The target is a type II toxin-antitoxin system HicB family antitoxin from Campylobacter sp.

Target sequence: MKDLAYYMSLPYEIKVKKLSKEEGGGFGAQMPIFEPFALFFGQGESEAEAIEDLWQAFAAHVEDALKHGDFIPEPTKPLSKNYAIAMKTNIMEQIDKEASRLGISRSALIAVGIQDYIKRNSI

Starting binder sequence: MVEEIIERFVEEFEKALRQIKPGMSPEERREFIWEKYMPSALRVKAKLKKAGAQEEFDRALISLMREVA

A model of the two together, with the target as the first chain:
């Protein structure tokens, strides 16, 4: 059974930033893996304080999620994971042909292409 | 007072819920609320931490986010 202690032991990535005056100053901390699933964060007058506060907020979130049976993302997933997608055959054939020309895998080409699109179109 | 600060934050958050458009997914609602209220939420937590009430803030935010679903 995965409990609070289990999740507290996992190596979650933490993002820390200096806060603007409009944000109340100091430092804020959050776990990017949770951004599509939950809203919790740490706040402090130092980076260390913000991180400590984040872990407390994380613990509260996990306790609530366990109580309600909600999904909790884990950072220890494999570096790569198989995903199933539906795609037209002619498009996948074009991807495979270009990947072969470049000497890289299908997955590598898809990742590079999407990262490039996001970089050009990010706000 | 801690309770008053939390109540005011909750009231402002609930007013924003009335502006959620039909058809938003739960994920889209969370993103809308986060963008709209992130600076205010950070400011409110900073105040409550000075009073030692950060745990109360975290619980209130959890409860509010359950109402968004």
């Amino acid at each position: 059974m995965k409990d609070l202690a289990y999740y507290m032991s996992l190596p979650y990535e933490i993002k820390v930033k200096k806060l603007s005056k409009e944000e109340g100053g100091g430092f804020g901390a959050q776990m990017p893996i949770f951004e599509p699933f939950a809203l919790f964060f740490g706040q402090g007058e130092s980076e260390a304080e913000a991180i400590e506060d984040l872990w407390q907020a994380f613990a509260a979130h996990v306790e609530d999620a366990l109580k309600h049976g909600d999904f909790i993302p884990e950072p220890t997933k494999p570096l790569s994971k198989n995903y199933a997608i539906a795609m037209k055959t002619n498009i996948m054939e074009q991807i495979d042909k270009e990947a072969s020309r470049l000497g890289i895998s299908r997955s590598a080409l898809i990742a590079v292409g999407i990262q490039d699109y996001i970089k050009r179109n990010s706000i | 007072m801690v309770e008053e600060i939390i109540e005011r934050f909750v009231e402002e958050f609930e007013k924003a819920l009335r502006q959620i458009k039909p058809g938003m997914s739960p994920e889209e609602r969370r993103e809308f609320i986060w963008e709209k209220y992130m600076p205010s939420a950070l400011r409110v937590k900073a105040k409550l931490k000075k009073a030692g009430a950060q745990e109360e803030f975290d619980r209130a935010l959890i409860s509010l986010m359950r109402e968004v679903a």

No experiments stand behind these structures or binding outcomes; all are predictions.

Is the starting binder improved by the substitutions R30L and L61I? It appears not; predicted binding barely changes. Binder R30 hydrogen-bonds to the backbone of target P36, whereas leucine rests against target P36 and L39. Binder I61 keeps its contact with target L39. New nonpolar contact may offset the lost bond, and the starting design remains the parent sequence.

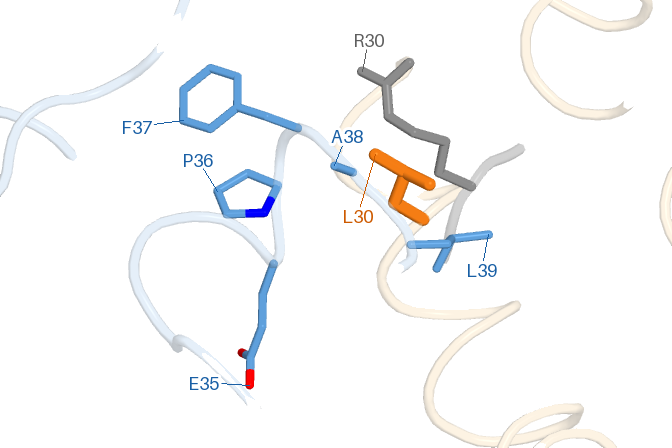
R30L near target P36 and L39, with the old side chain gray, the new one orange and target residues blue. Here and below, any dashes link polar atoms that lie close in one sampled model; only those that persist from model to model count as bonds in the text.

How is a mutant with L42E and L61F expected to compare with the parent sequence? Binding is likely to be severely impaired. In the binder's second helix, L42 lies against target L19, E23 and F41. Glutamate puts a charge against that partly hydrophobic patch and beside the like charge of target E23. This is the likelier culprit, since binder F61 retains target L39 and adds F41.

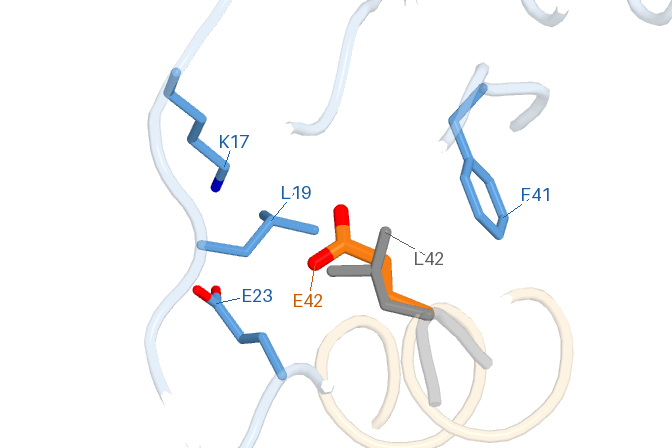
L42E among target L19, E23 and F41.

Will the target be bound less tightly after L61I and I62T? Yes, the prediction is for looser binding. In the third helix, binder I62 touches target A60 and D64, but the smaller, polar threonine reaches only D64. Binder I61 still meets target L39 and was tolerated earlier, so suspicion falls on T62.

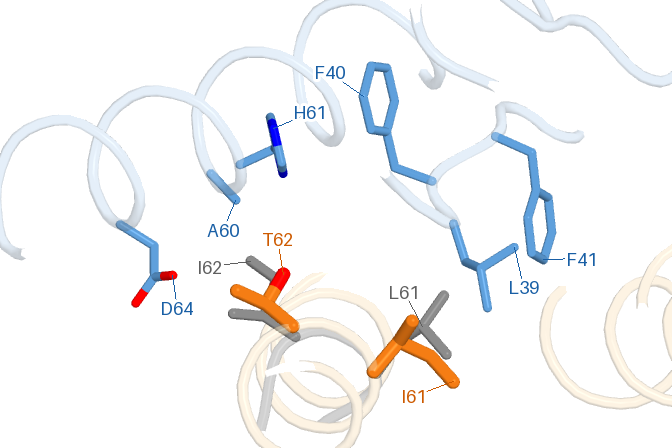
I62T and L61I near target L39, A60 and D64.

Does binding survive M1G and W34R intact? Yes, and it is predicted to improve. Binder position 1 has no lasting target contact either way. Binder W34 leans on target L39, while arginine lies along target E35 and hydrogen-bonds to its backbone. A long, positive hydrogen-bond donor plausibly suits this acidic spot, though its effect is not isolated. This mutant becomes the parent sequence.

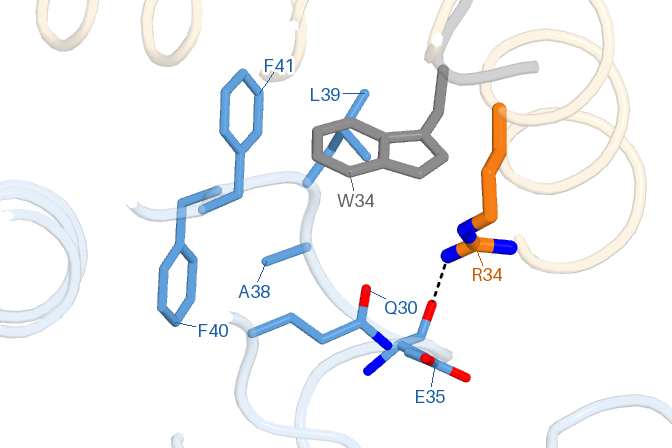
W34R near target E35, A38 and L39.

Do P39D and L61K improve the binder? It appears not; computed binding worsens sharply. Binder P39 only grazes target E22 and E23, and aspartate brings a like charge close to E23. Binder K61 still touches target L39, but sets a charge beside a hydrophobic side chain. Either mismatch could be costly, and binder K45 and K49 also lose packing against target Q43 and D53, respectively.

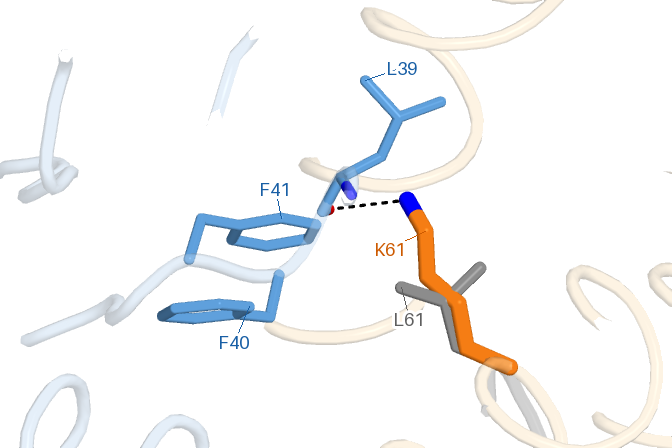
L61K beside target L39, F40 and F41.

What is the expected effect of E27D with F57L? Binding is likely impaired. Binder E27 only brushes the target, and aspartate makes no stable contact. Binder F57 presses against target F41, which leucine hardly reaches, and binder L61 shifts from target L39 to F41. Losing the aromatic ring may unsettle this hydrophobic cluster.

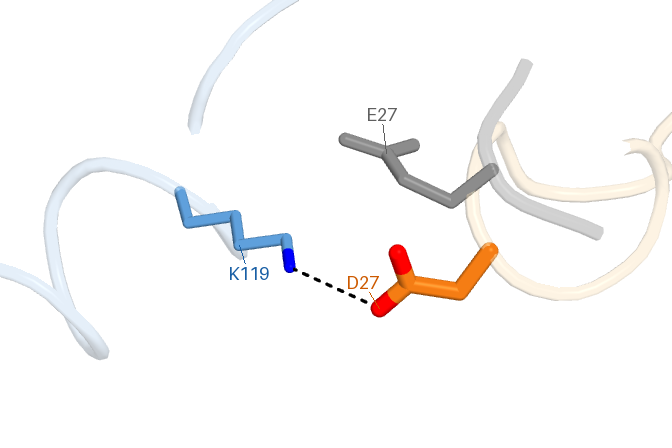
E27D near target K119, with the old binder overlaid on the new pose.

Is the target held less tightly after A41T and A46S? Yes, according to the model. Binder position 41 still touches target F41, and position 46 still touches target Q43, so the contacts do not explain the decline. Both substitutions replace alanine with a poorer helix former, which may matter.

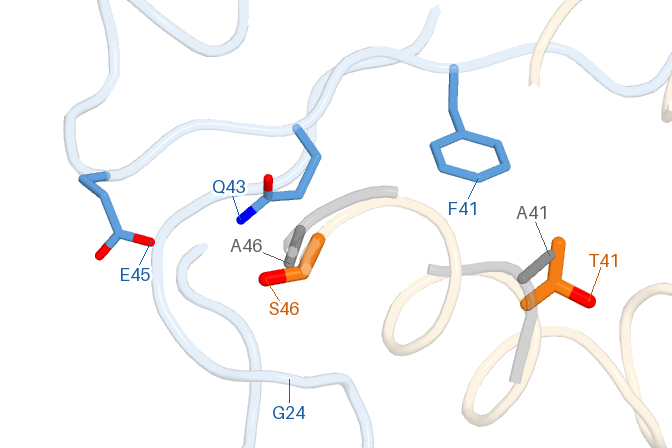
A46S and A41T near target Q43 and F41.

Does binding withstand A41L and L61V? Yes, it is predicted to stay about the same. Binder L41 contacts target F41 as alanine does, so there is room for a larger side chain. The shorter binder V61 scarcely reaches target L39, and binder M38 loses that contact, but binder I33 picks it up, perhaps compensating. The parent sequence stays unchanged.

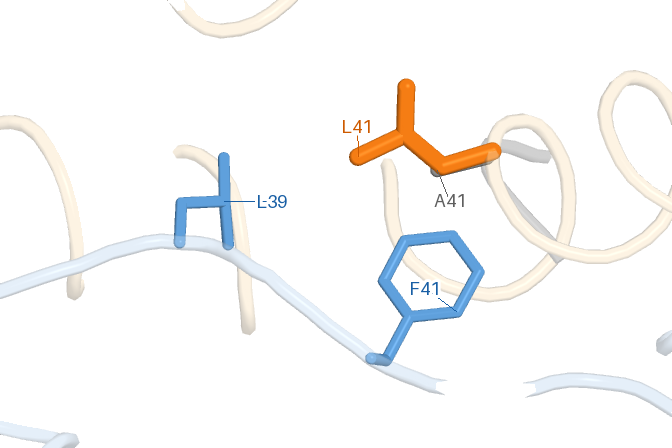
A41L beside target L39 and F41.

Is the binder better with K49L and R66H? It appears not; modelled binding worsens. Binder K49 forms a salt bridge with target E49 and touches Q43 and D53, while leucine keeps only Q43. Binder R66 forms salt bridges with target D64 and D70 and hydrogen-bonds to H68. Histidine hydrogen-bonds to D64 and touches H68, but the salt bridges vanish. Both substitutions remove positive charge facing acidic residues, a probable reason for the decline.

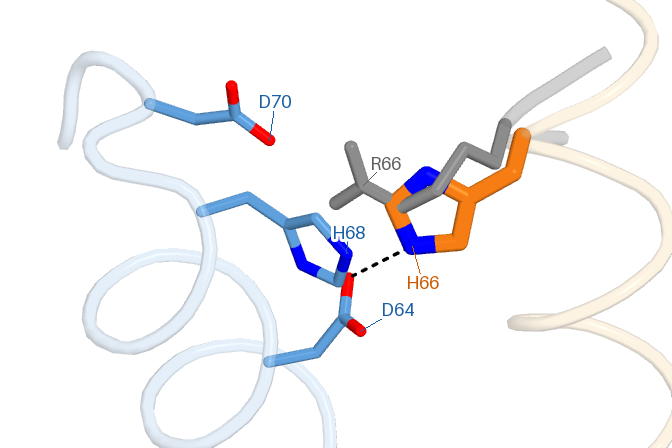
R66H near target D64, H68 and D70.

How should Y37M alone compare with the parent sequence? Binding is likely improved. Neither tyrosine nor methionine at this position in the binder's second helix makes lasting target contact, so the contacts offer no explanation. Methionine may help the binder's own packing. This mutant becomes the parent sequence.

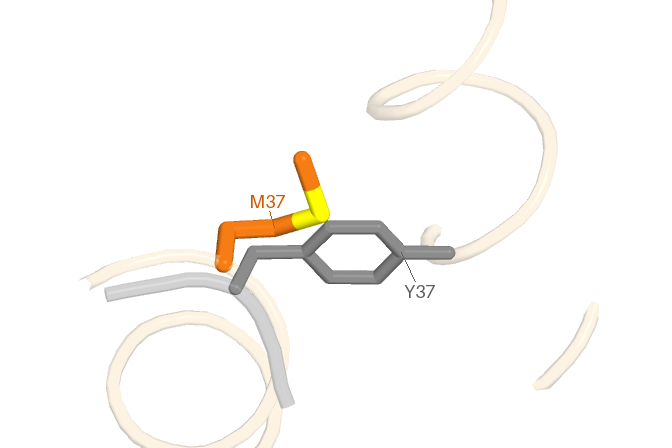
Y37M, with no target residue close enough to draw.

Will binding loosen after E14Y and E55R? No, it is expected to be about equally tight. Binder position 14 stays out of contact. Unlike E55, binder R55 engages the target, forming a salt bridge with D53 and a hydrogen bond to Q56. However, binder K49 loses its packing on target Q43 and D53, which may cancel the gain. Neither substitution is kept.

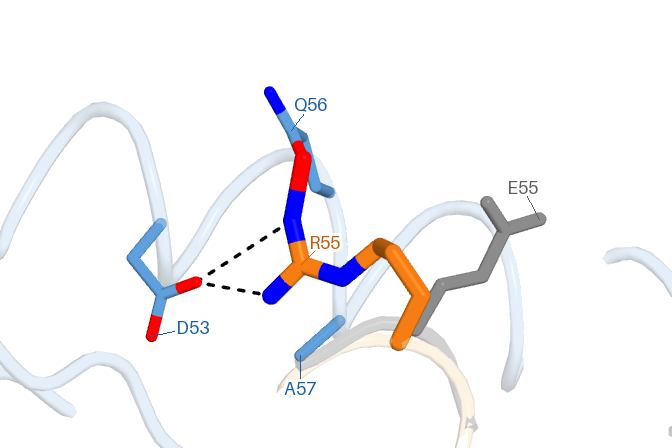
E55R near target D53, Q56 and A57.

Does binding come through A46N and R66N intact? No, it is predicted to weaken. Binder N46 adds a hydrogen bond to target Q43. Binder N66 hydrogen-bonds to target D64, but gives up arginine's salt bridges and its hold on target H68. As with histidine, a hydrogen bond seems a poor replacement for charge here, although position 46 could contribute too.

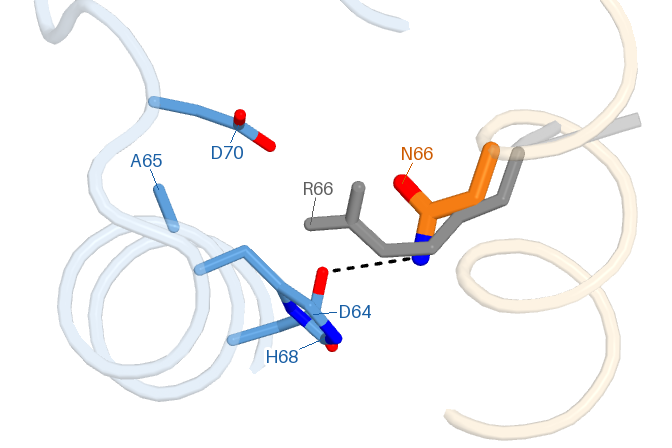
R66N near target D64, H68 and D70.

Is the binder improved by E27A and M65F? It appears so in the prediction. Binder position 27 has no lasting contact before or after. Binder M65 touches target L39, while phenylalanine covers both A38 and L39. Binder L61 also gains target F41, and binder I62 gains target H61. Fuller hydrophobic packing is a plausible cause, though E27A may share the credit. This mutant becomes the parent sequence.

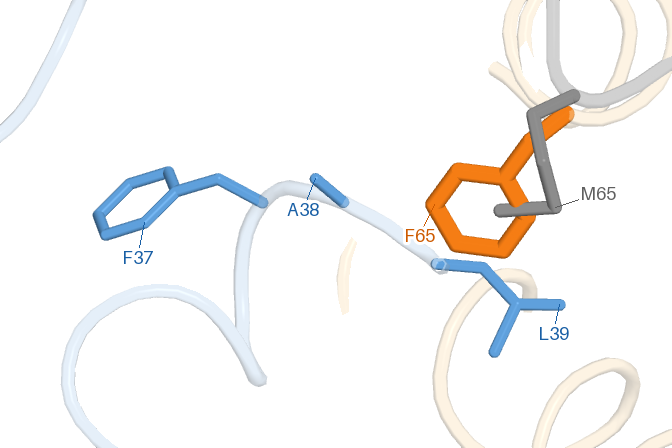
M65F beside target F37, A38 and L39.

What outcome is expected from A41V alone? Binding is likely impaired. Valine still touches target F41, but binder M38 loses target F41, binder L42 loses target L19, and binder R43 loses its hydrogen bond to the backbone of target E22. Size alone is an unlikely cause, since a mutant containing L41 held up. Valine, like threonine, branches next to the backbone and may disturb how this helix sits.

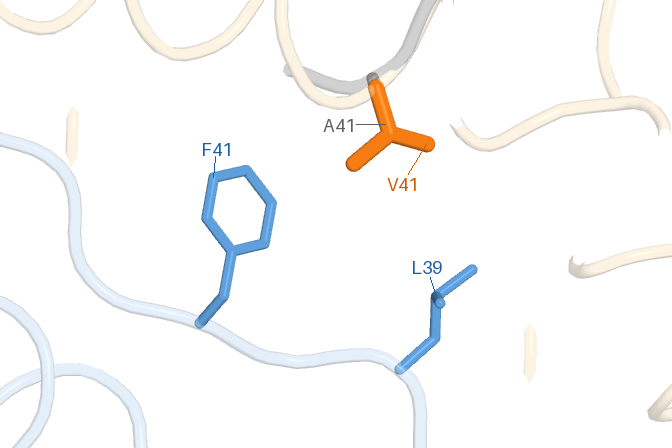
A41V near target L39 and F41, with the old binder overlaid on the new pose.

Will the target be bound less tightly after L61E and F65H? Yes, weaker binding is predicted. Binder L61 nestles against target L39 and F41, which glutamate only skims. Binder H65 keeps target L39 but loses phenylalanine's contact with A38, and binder M38 and K49 lose packing too. Polar side chains seem ill suited to covering this hydrophobic loop.

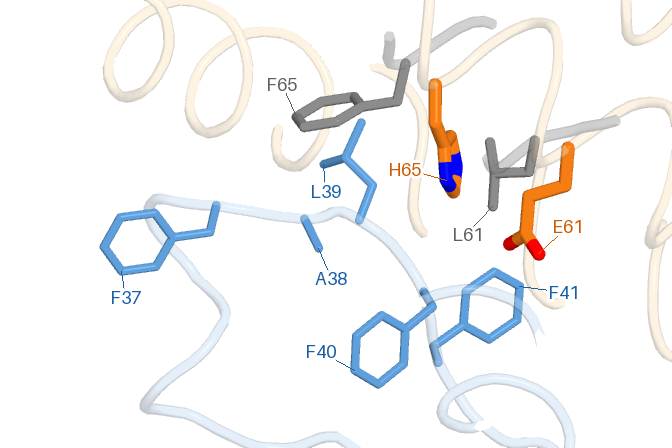
F65H and L61E near target A38, L39 and F41.

Does binding survive E14Y and E55R in the current parent sequence? Yes, with little predicted change. Binder position 14 again makes no lasting contact, while binder R55 gains a salt bridge with target D53 and touches Q56. Binder K49 again loses packing on target Q43 and D53, this time gaining some on E49. The exchange seems roughly even, and the parent sequence is retained.

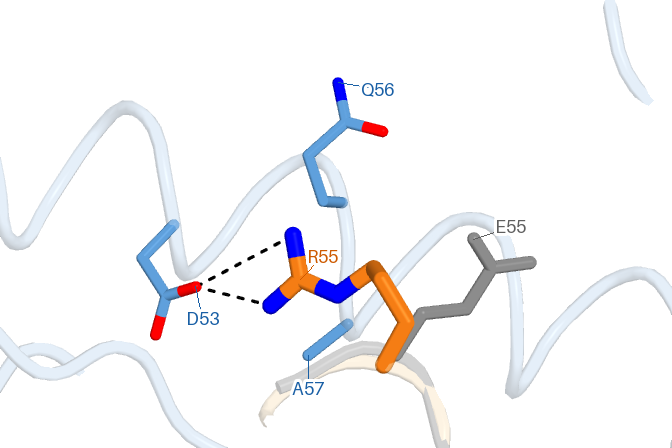
E55R beside target D53, Q56 and A57.

The best design carries M1G, E27A, W34R, Y37M and M65F. It is predicted to bind far better than the starting binder, with a confidently modelled interface.

Final binder sequence: GVEEIIERFVEEFEKALRQIKPGMSPAERREFIREKMMPSALRVKAKLKKAGAQEEFDRALISLFREVA

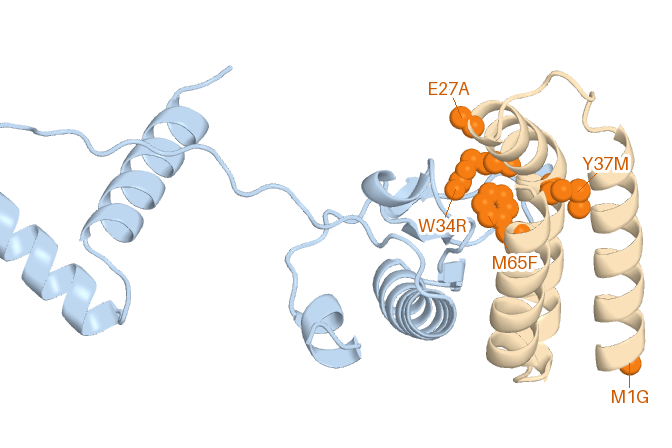
The final complex, with the target pale blue, the binder pale orange and side chains that differ from the start as orange spheres.

The predictions favor a binder that covers the target's hydrophobic loop around A38, L39 and F41 with nonpolar side chains: M38, L42, L61 and an aromatic F65. They also favor keeping binder F57, a small A41 against target F41, A46 against target Q43, and I62 against target A60 and H61. Position 61 appears to accept other aliphatic residues.

Around this core, the acidic target surface favors long, positive side chains. Binder R34 and R43 hydrogen-bond to the backbone at target E35 and E22, while binder K45, K49, R59 and R66 pair with target D53, E49, E63 and D64/D70, respectively. An added salt bridge need not help if a neighbor loses contact.

The predictions argue against acidic residues near target E23, charges against the hydrophobic loop, valine or threonine at binder position 41, and shorter, neutral replacements for binder R66. Most of these preferences are inferred from paired substitutions; only the benefit of Y37M and the cost of A41V are seen in isolation.